Scientist: The target is a DUF2141 domain-containing protein from Nostocales: MIKQVTVSMMLLATVGNLAWSSSAKANFQGKLTVNIDGLNNQKGQVCINLFASSQGFPSDRQRVFKQQCTKISEIPLQVSFENLPAGSYAVAVIHDENSDRTLNRNSLSMPTEGFGFSRNPEVRTKAPKFSETAFLVAGPNTNIQIQMTYL

The starting design is an 82-residue minibinder: HLSLAEQRDRIAAEKRRIYRRRAEEALGAGPDDPRVRELMARLDEVLRGFLQSPADSQADLDFDVFLLKQRAYRAIRDYLAQ

In silico complex, binder last:
């Protein structure tokens, strides 16, 4: 079964919060830049999942706060998330280099998949906890580096 | 209604059956062939690692299964390449 990340194109027309007293409301709308190192090839795509709480971390797609999936145009890869409220976040990255759409006949034709997490915890057999991966967004610009792991 | 522990145990059992079939197919041999037995010993080690890492949530378990899949397929590829 192909796991497709469906980007909902639902543009929420939340009109009319045009009140001009943005300083209290927008004090910590920050930009997060994620630098992804250690990609071992440019095949497939990379999905970057941003979680704003421990709920659903690391793999429940219905609990992802923001997601970007992109082809790998260069290595290292950089992705940005805009307009983030101040808070604690964690990032999970999946490099899906096999074409999960390749008719997966057996293990012999299955390419490996890479992963990474904010704060680069060591991951071998068990998902990291949100607390091990969480970082703070509190200013206008936050930069993190994620080192991909291929098992 | 299965607990996370029960889910983990059932997943491991199902994956072991799948991995044995894959090993036999990849080696073109039956379950008593020494090479199938040796590959299955390596895959059982991978499964043991999965079973020793209990999950605290469904999202944790789902990712642990992803890790299991990665390690199992790597083990098969590495064995066949030697």
């Amino acid at each position: 079964m192909i796991k497709q990340v469906t980007v909902s194109m639902m543009l929420l027309a939340t009109v009319g919060n045009l009140a001009w007293s943005s300083s209290a409301k927008a004090n910590f709308q920050g930009k997060l830049t994620v630098n992804i190192d250690g990609l071992n090839n440019q095949k497939g795509q990379v999905c970057i999942n941003l979680f704003a709480s421990s709920q659903g971390f690391p793999s429940d797609r219905q609990r992802v706060f923001k997601q970007q999936c992109t082809k790998i145009s260069e290595i290292p890869l950089q992705v940005s998330f805009e307009n983030l409220p101040a808070g604690s976040y964690a990032v999970a990255v999946i490099h899906d280099e096999n074409s999960d759409r390749t008719l997966n006949r057996n293990s012999l034709s299955m390419p490996t998949e890479g992963f990474g997490f904010s704060r680069n915890p060591e991951v071998r057999t068990k998902a990291p906890k949100f607390s091990e991966t969480a970082f703070l967004v509190a200013g206008p610009n936050t930069n993190i580096q994620i080192q991909m792991t291929y098992l | 209604h299965l607990s996370l522990a029960e889910q983990r145990d059932r997943i491991a059992a199902e994956k072991r059956r799948i991995y044995r079939r894959r090993a036999e197919e990849a080696l073109g041999a039956g379950p008593d062939d020494p090479r199938v037995r040796e590959l299955m010993a390596r895959l059982d080690e991978v499964l043991r690692g999965f079973l020793q890492s209990p999950a605290d949530s469904q999202a944790d378990l789902d990712f642990d299964v992803f890790l299991l899949k990665q390690r199992a397929y790597r083990a098969i590829r590495d064995y066949l390449a030697q």

How does it sit?

Colleague: Every structure and every verdict on binding here is computed, not measured. The binder mainly uses helix 3. Its F63, F66 and L67 gather around target F115, while its Q70, R71 and R74 meet target L151. In the preceding loop, binder S53 hydrogen-bonds to target T125, and binder D56 forms a salt bridge with target K129.

Scientist: Does the replacement Y73A make it a weaker binder?

Colleague: No, it is predicted to be far stronger. The helix 3 tyrosine rests against target M110, which alanine only grazes, and binder D64 loses contact with target K126. Lost contacts don't explain a gain, but the large ring may fit poorly beside this target loop. This mutant becomes the incumbent, the design that further replacements build on.

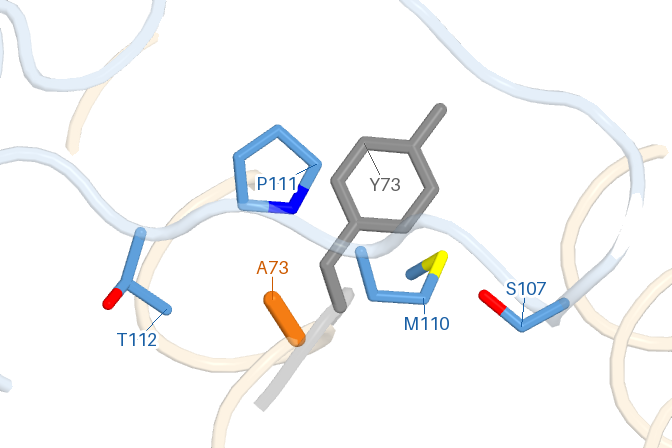
Y73A beside target S107, M110, P111 and T112, with the old side chain gray, the new one orange and target residues blue. In every panel, a dashed line is a polar contact in that particular model; the text counts only contacts that most of the models share.

Scientist: Is R71Y an improvement?

Colleague: No, a predicted regression. Tyrosine keeps this helix 3 position's contacts with target T125 and L151 and adds a hydrogen bond to the target R124 backbone. The contacts leave the decline unexplained.

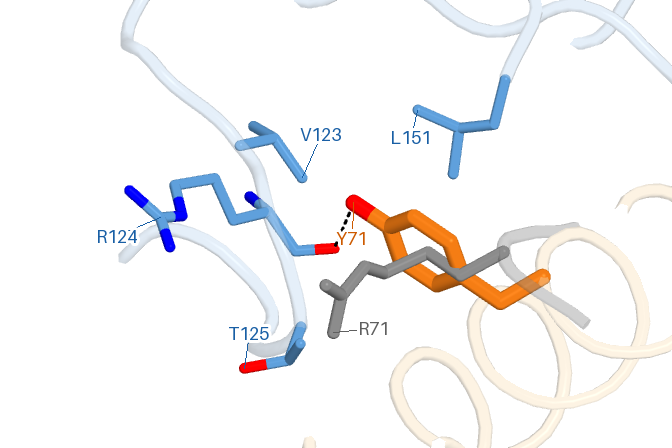
R71Y with target V123, R124, T125 and L151.

Scientist: How does D64M+Q70Y compare with the incumbent?

Colleague: It is expected to underperform badly. The original helix 3 residues hydrogen-bond to the target backbone, D64 at A127 and Q70 at E113. The mutant cannot be placed reliably, so losing those bonds is only a possible cause, and neither replacement can be singled out.

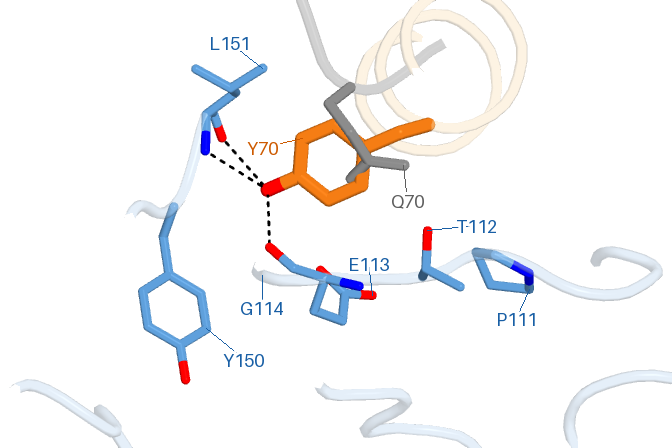
Q70Y with target P111, T112, E113, G114, Y150 and L151.

Scientist: Is D60F+F63S an improvement or a regression?

Colleague: A large predicted regression, with no dependable bound structure. In the incumbent, binder D60 touches target A127, and binder F63 nestles among target P58, F115, F117 and A127. Serine may leave that hydrophobic patch unfilled, though the new phenylalanine could also hurt.

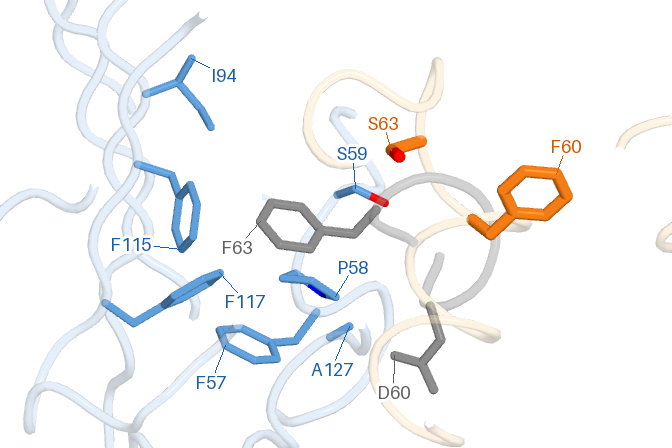
D60F+F63S overlaid on the earlier design's pose, near target P58, F115, F117 and A127.

Scientist: Does D60E+R77W do anything to binding at all?

Colleague: Yes, it greatly strengthens predicted binding. Binder E60 keeps the contact with target A127 and reaches target K129 for a salt bridge. Farther along helix 3, R77 only skims target M110 and L151, whereas tryptophan lies against target L108, S109 and M110. Binder A73 and R74 also gain contact with target P111 and M110, respectively. Charge pairing, added burial or both may help. Both replacements enter the incumbent.

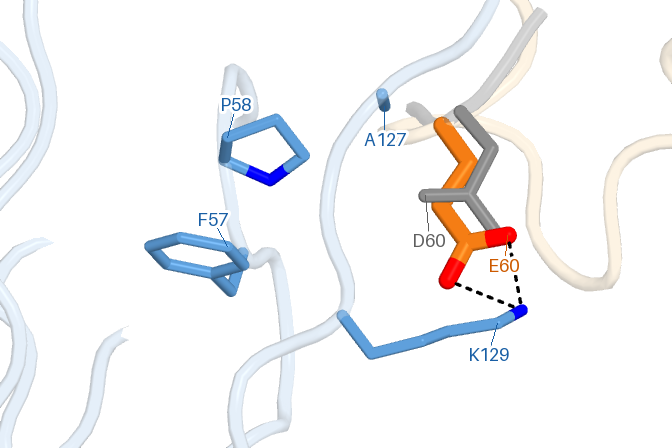
D60E with target F57, P58, A127 and K129.

Scientist: Does F63Y make the binder weaker?

Colleague: Yes, far weaker in the prediction. The ring retains target P58, F117 and A127, but trades target F115 for S59. The added hydroxyl probably suits this nonpolar site poorly.

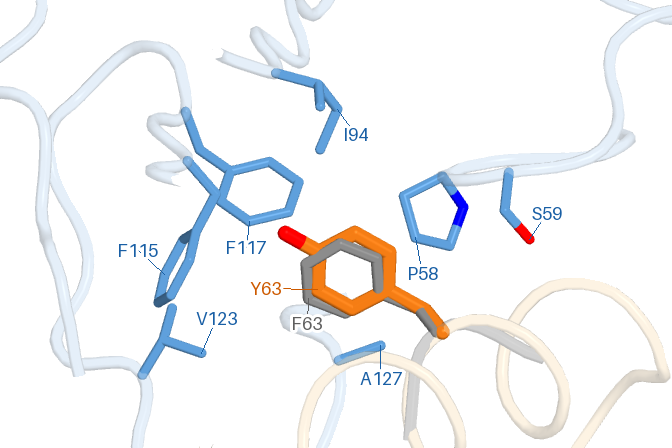
F63Y among target P58, S59, F115, F117 and A127.

Scientist: Does F63V improve binding?

Colleague: No, modelled binding declines. Valine reaches target P58 and A127 but loses both target F115 and F117. Being hydrophobic seems insufficient without the ring's reach.

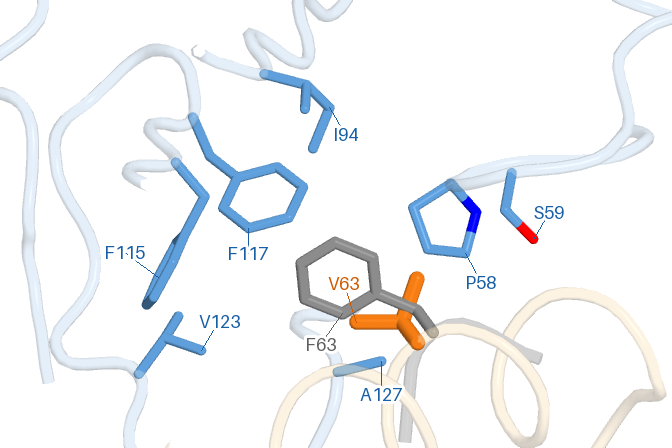
F63V among target P58, F115, F117 and A127.

Scientist: Evaluate R74M against the incumbent.

Colleague: It is predicted to underperform. Arginine spans target M110 and L151 from helix 3, while methionine keeps only L151. The arginine's length or polar tip may matter here.

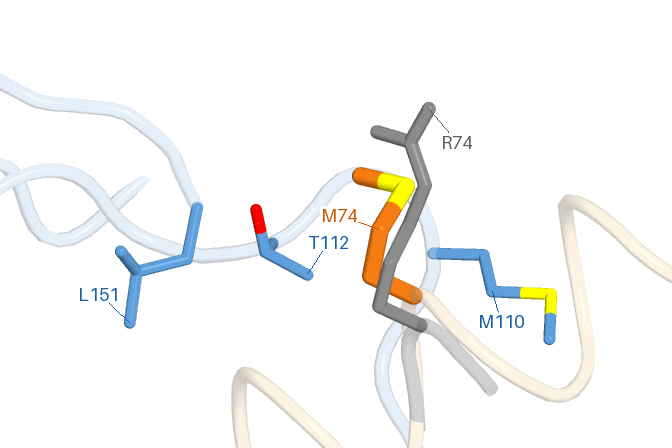
R74M with target M110, T112 and L151.

Scientist: Is E14R a step forward or back?

Colleague: Neither; computed binding is on par. This helix 1 position makes no lasting target contact with either charge, which probably explains it. The incumbent keeps E14.

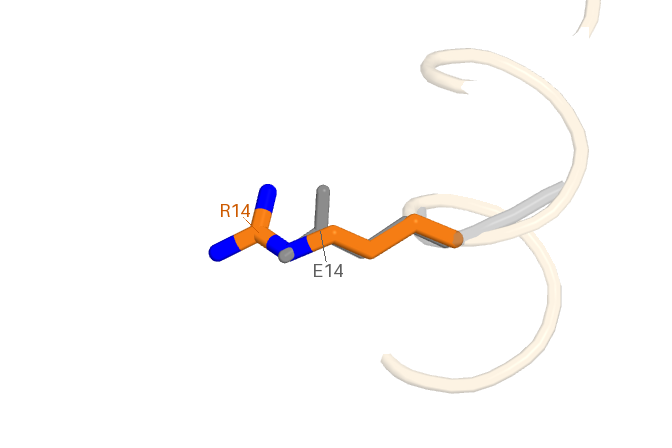
E14R, with no target residue close enough to draw.

Scientist: Does S53T have any effect?

Colleague: Not really, it's predicted to be neutral. The loop serine's hydrogen bond to target T125 gives way to threonine packing against target T125 and K126, perhaps an even trade. Serine stays.

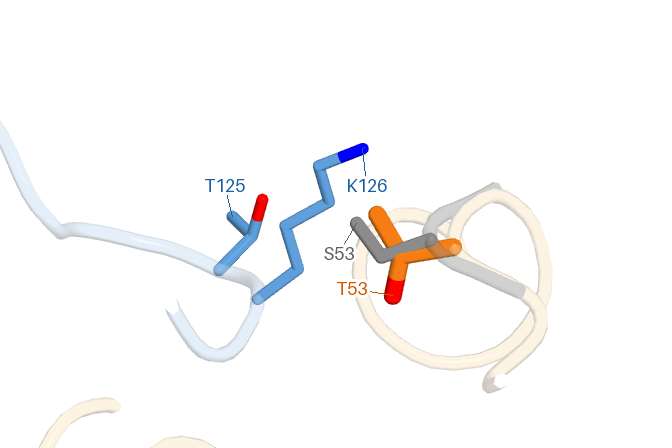
S53T beside target T125 and K126.

Scientist: Does A81L weaken binding?

Colleague: No, predicted binding is unchanged. Near the end of helix 3, alanine has no persistent partner and leucine merely brushes target R105, apparently too little to matter. It isn't carried forward.

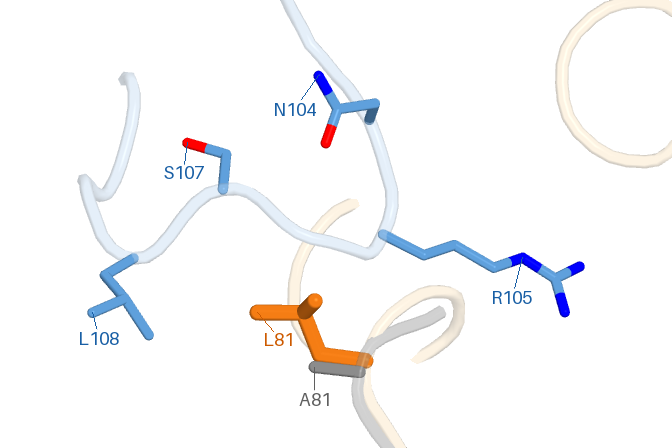
A81L near target N104, R105, S107 and L108.

Scientist: Does D62R+W77R represent an improvement?

Colleague: No; modelled binding is neither better nor worse. On helix 3, R62 settles against target S59, which aspartate hardly reached. Binder R77 exchanges tryptophan's packing for hydrogen bonds to target T112 and the target M110 backbone. These gains may offset the lost ring, but the effects can't be separated. The incumbent stands.

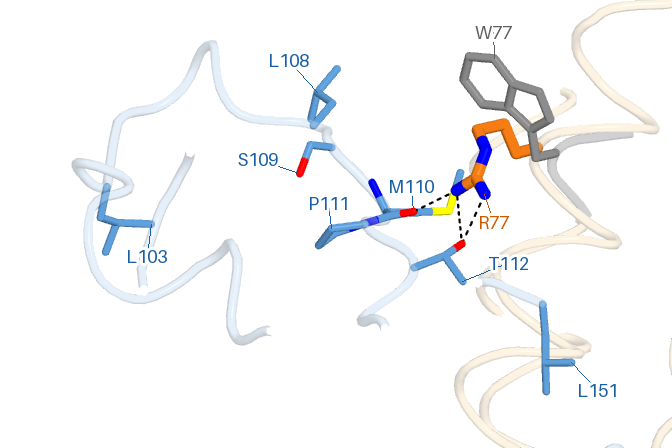
W77R with target L108, S109, M110, P111 and T112.

Scientist: How does L27Q+R74K fare against the incumbent?

Colleague: It is expected to fall far short. Binder L27, in helix 1, only grazes target R105, while binder R74 lies against target M110 and L151. The mutant's placement is too uncertain to read new contacts, and either replacement could be responsible.

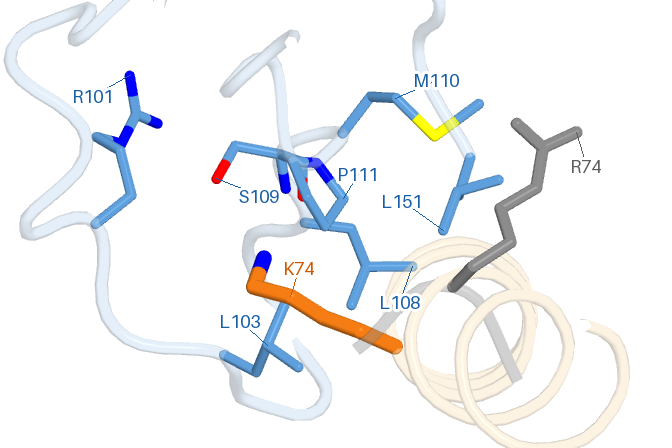
R74K overlaid on the earlier design's pose, near target L108, M110, P111 and L151.

Scientist: For binding, is A59L a gain or a loss?

Colleague: A large predicted loss. Early in helix 3, alanine sits against target G56, with a backbone hydrogen bond to target S59. Leucine keeps both and also meets the target's D60, while binder A73 loses target P111. Extra bulk against this polar loop may shift the helix.

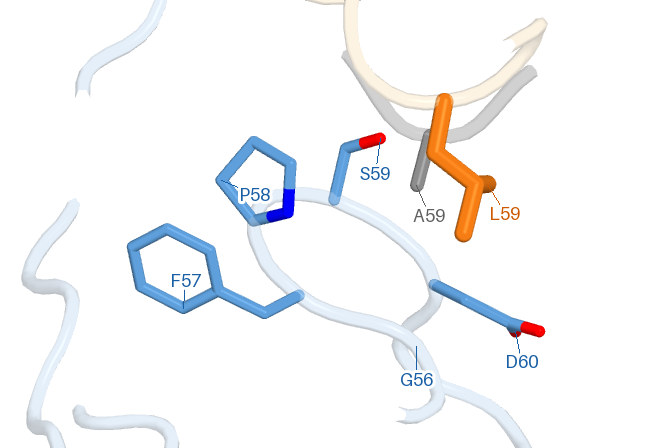
A59L beside target G56, F57, P58, S59 and D60.

Scientist: Does A73L change anything?

Colleague: Not really, the prediction is neutral. Alanine rests on target P111, while leucine only lightly touches target L103 and P111. The position seems to tolerate some bulk, though tyrosine fares poorly. Alanine stays.

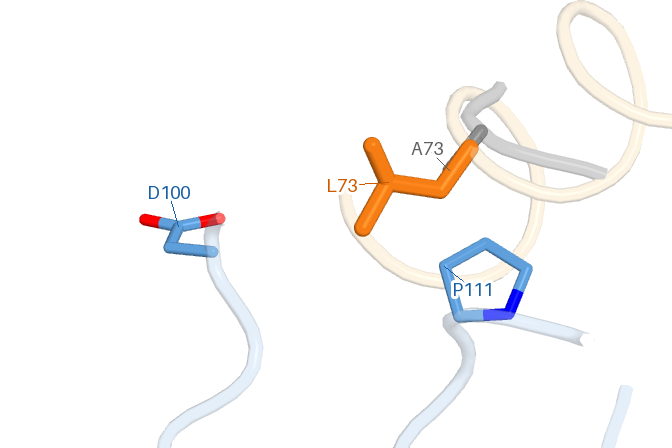
A73L near target D100 and P111.

Scientist: Is the D64V mutant a weaker binder?

Colleague: Yes, it is predicted to be weaker. Aspartate lies against target K126 and hydrogen-bonds to the target A127 backbone. Valine's side chain cannot make that bond and scarcely meets target T125, K126 and A127, a plausible cause.

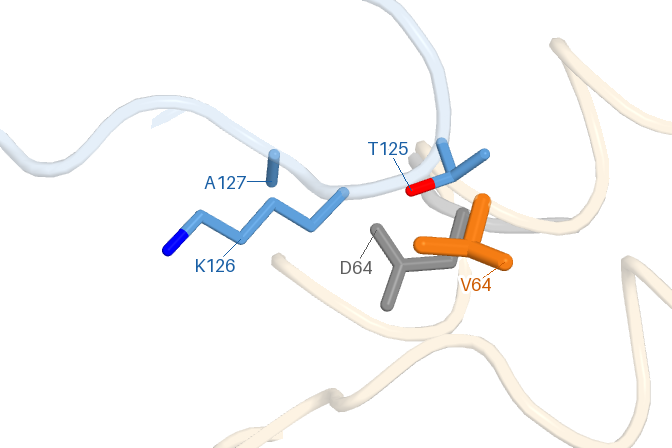
D64V with target T125, K126 and A127.

Scientist: Is E25Q+E60D an improvement?

Colleague: No, a computed regression. In helix 1, glutamine loses the glutamate's faint contact with target R105. Binder D60 still forms the salt bridge with target K129 but no longer packs against it. Glutamate's extra length may therefore help at 60, though this pair doesn't isolate it.

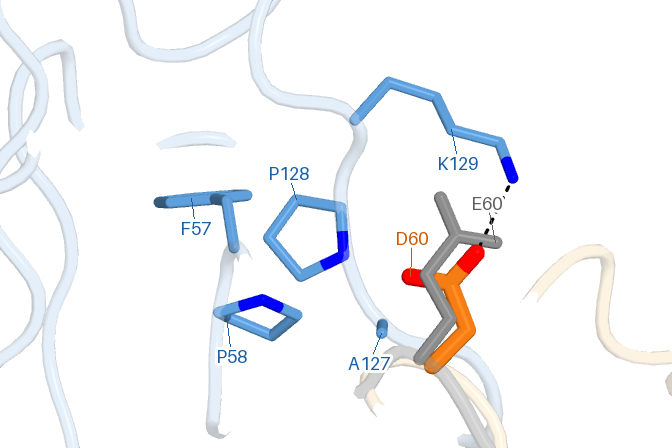
E60D with target F57, P58, A127, P128 and K129.

Scientist: How does L27E measure up to the incumbent?

Colleague: It is predicted to do far worse, with no trustworthy placement on the target. Leucine's glancing contact with target R105 doesn't explain that. Since both mutants with a polar residue here fare badly, leucine may support the binder's own fold.

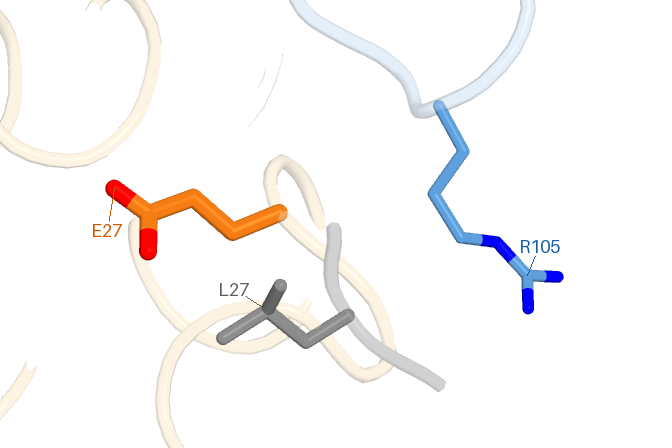
L27E overlaid on the earlier design's pose, near target R105.

Scientist: Is D64N an improvement or a regression?

Colleague: A predicted improvement, and it joins the incumbent. Asparagine preserves the contact with target K126 and the hydrogen bond to the target A127 backbone. Binder S53 gains a bond to the target T125 backbone, and binder P54 meets target K126. Those gains also appear with valine, so the advantage may lie in shedding the charge while keeping the hydrogen bond.

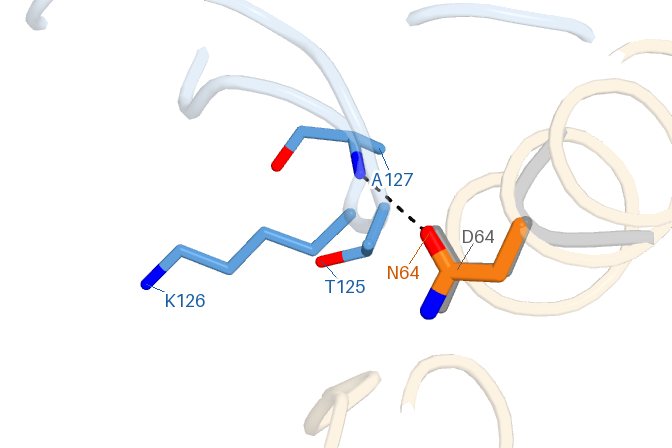
D64N with target T125, K126 and A127.

Scientist: Which design ranks best overall?

Colleague: The Y73A+D60E+R77W+D64N mutant, with a confidently modelled interface and far better predicted binding than the start: HLSLAEQRDRIAAEKRRIYRRRAEEALGAGPDDPRVRELMARLDEVLRGFLQSPADSQAELDFNVFLLKQRAARAIWDYLAQ

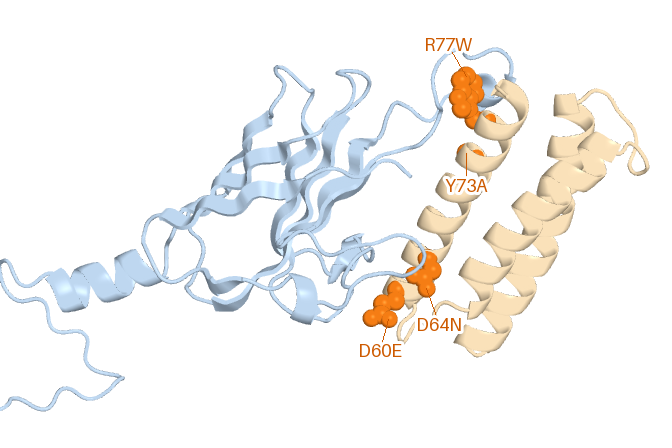
The whole final complex, with the target pale blue, the binder pale orange and side chains that differ from the start as orange spheres.

Scientist: What does this target want from a binder?

Colleague: The predictions favor a helix that sets F63, F66 and L67 around target F115, with phenylalanine preferred over tyrosine or valine at 63. Polar binder residues flank this core: asparagine at 64 and glutamine at 70 bond to the target backbone, and arginines at 71 and 74 lie against target L151. Glutamate at 60, by target K129, and tryptophan at 77, by target M110, are favored together, though neither is tested alone.

They also favor alanine at binder position 59, alanine or leucine at 73, and keeping leucine at 27. They argue against added bulk at 59, tyrosine at 71 or 73, methionine at 74 and a nonpolar residue at 64.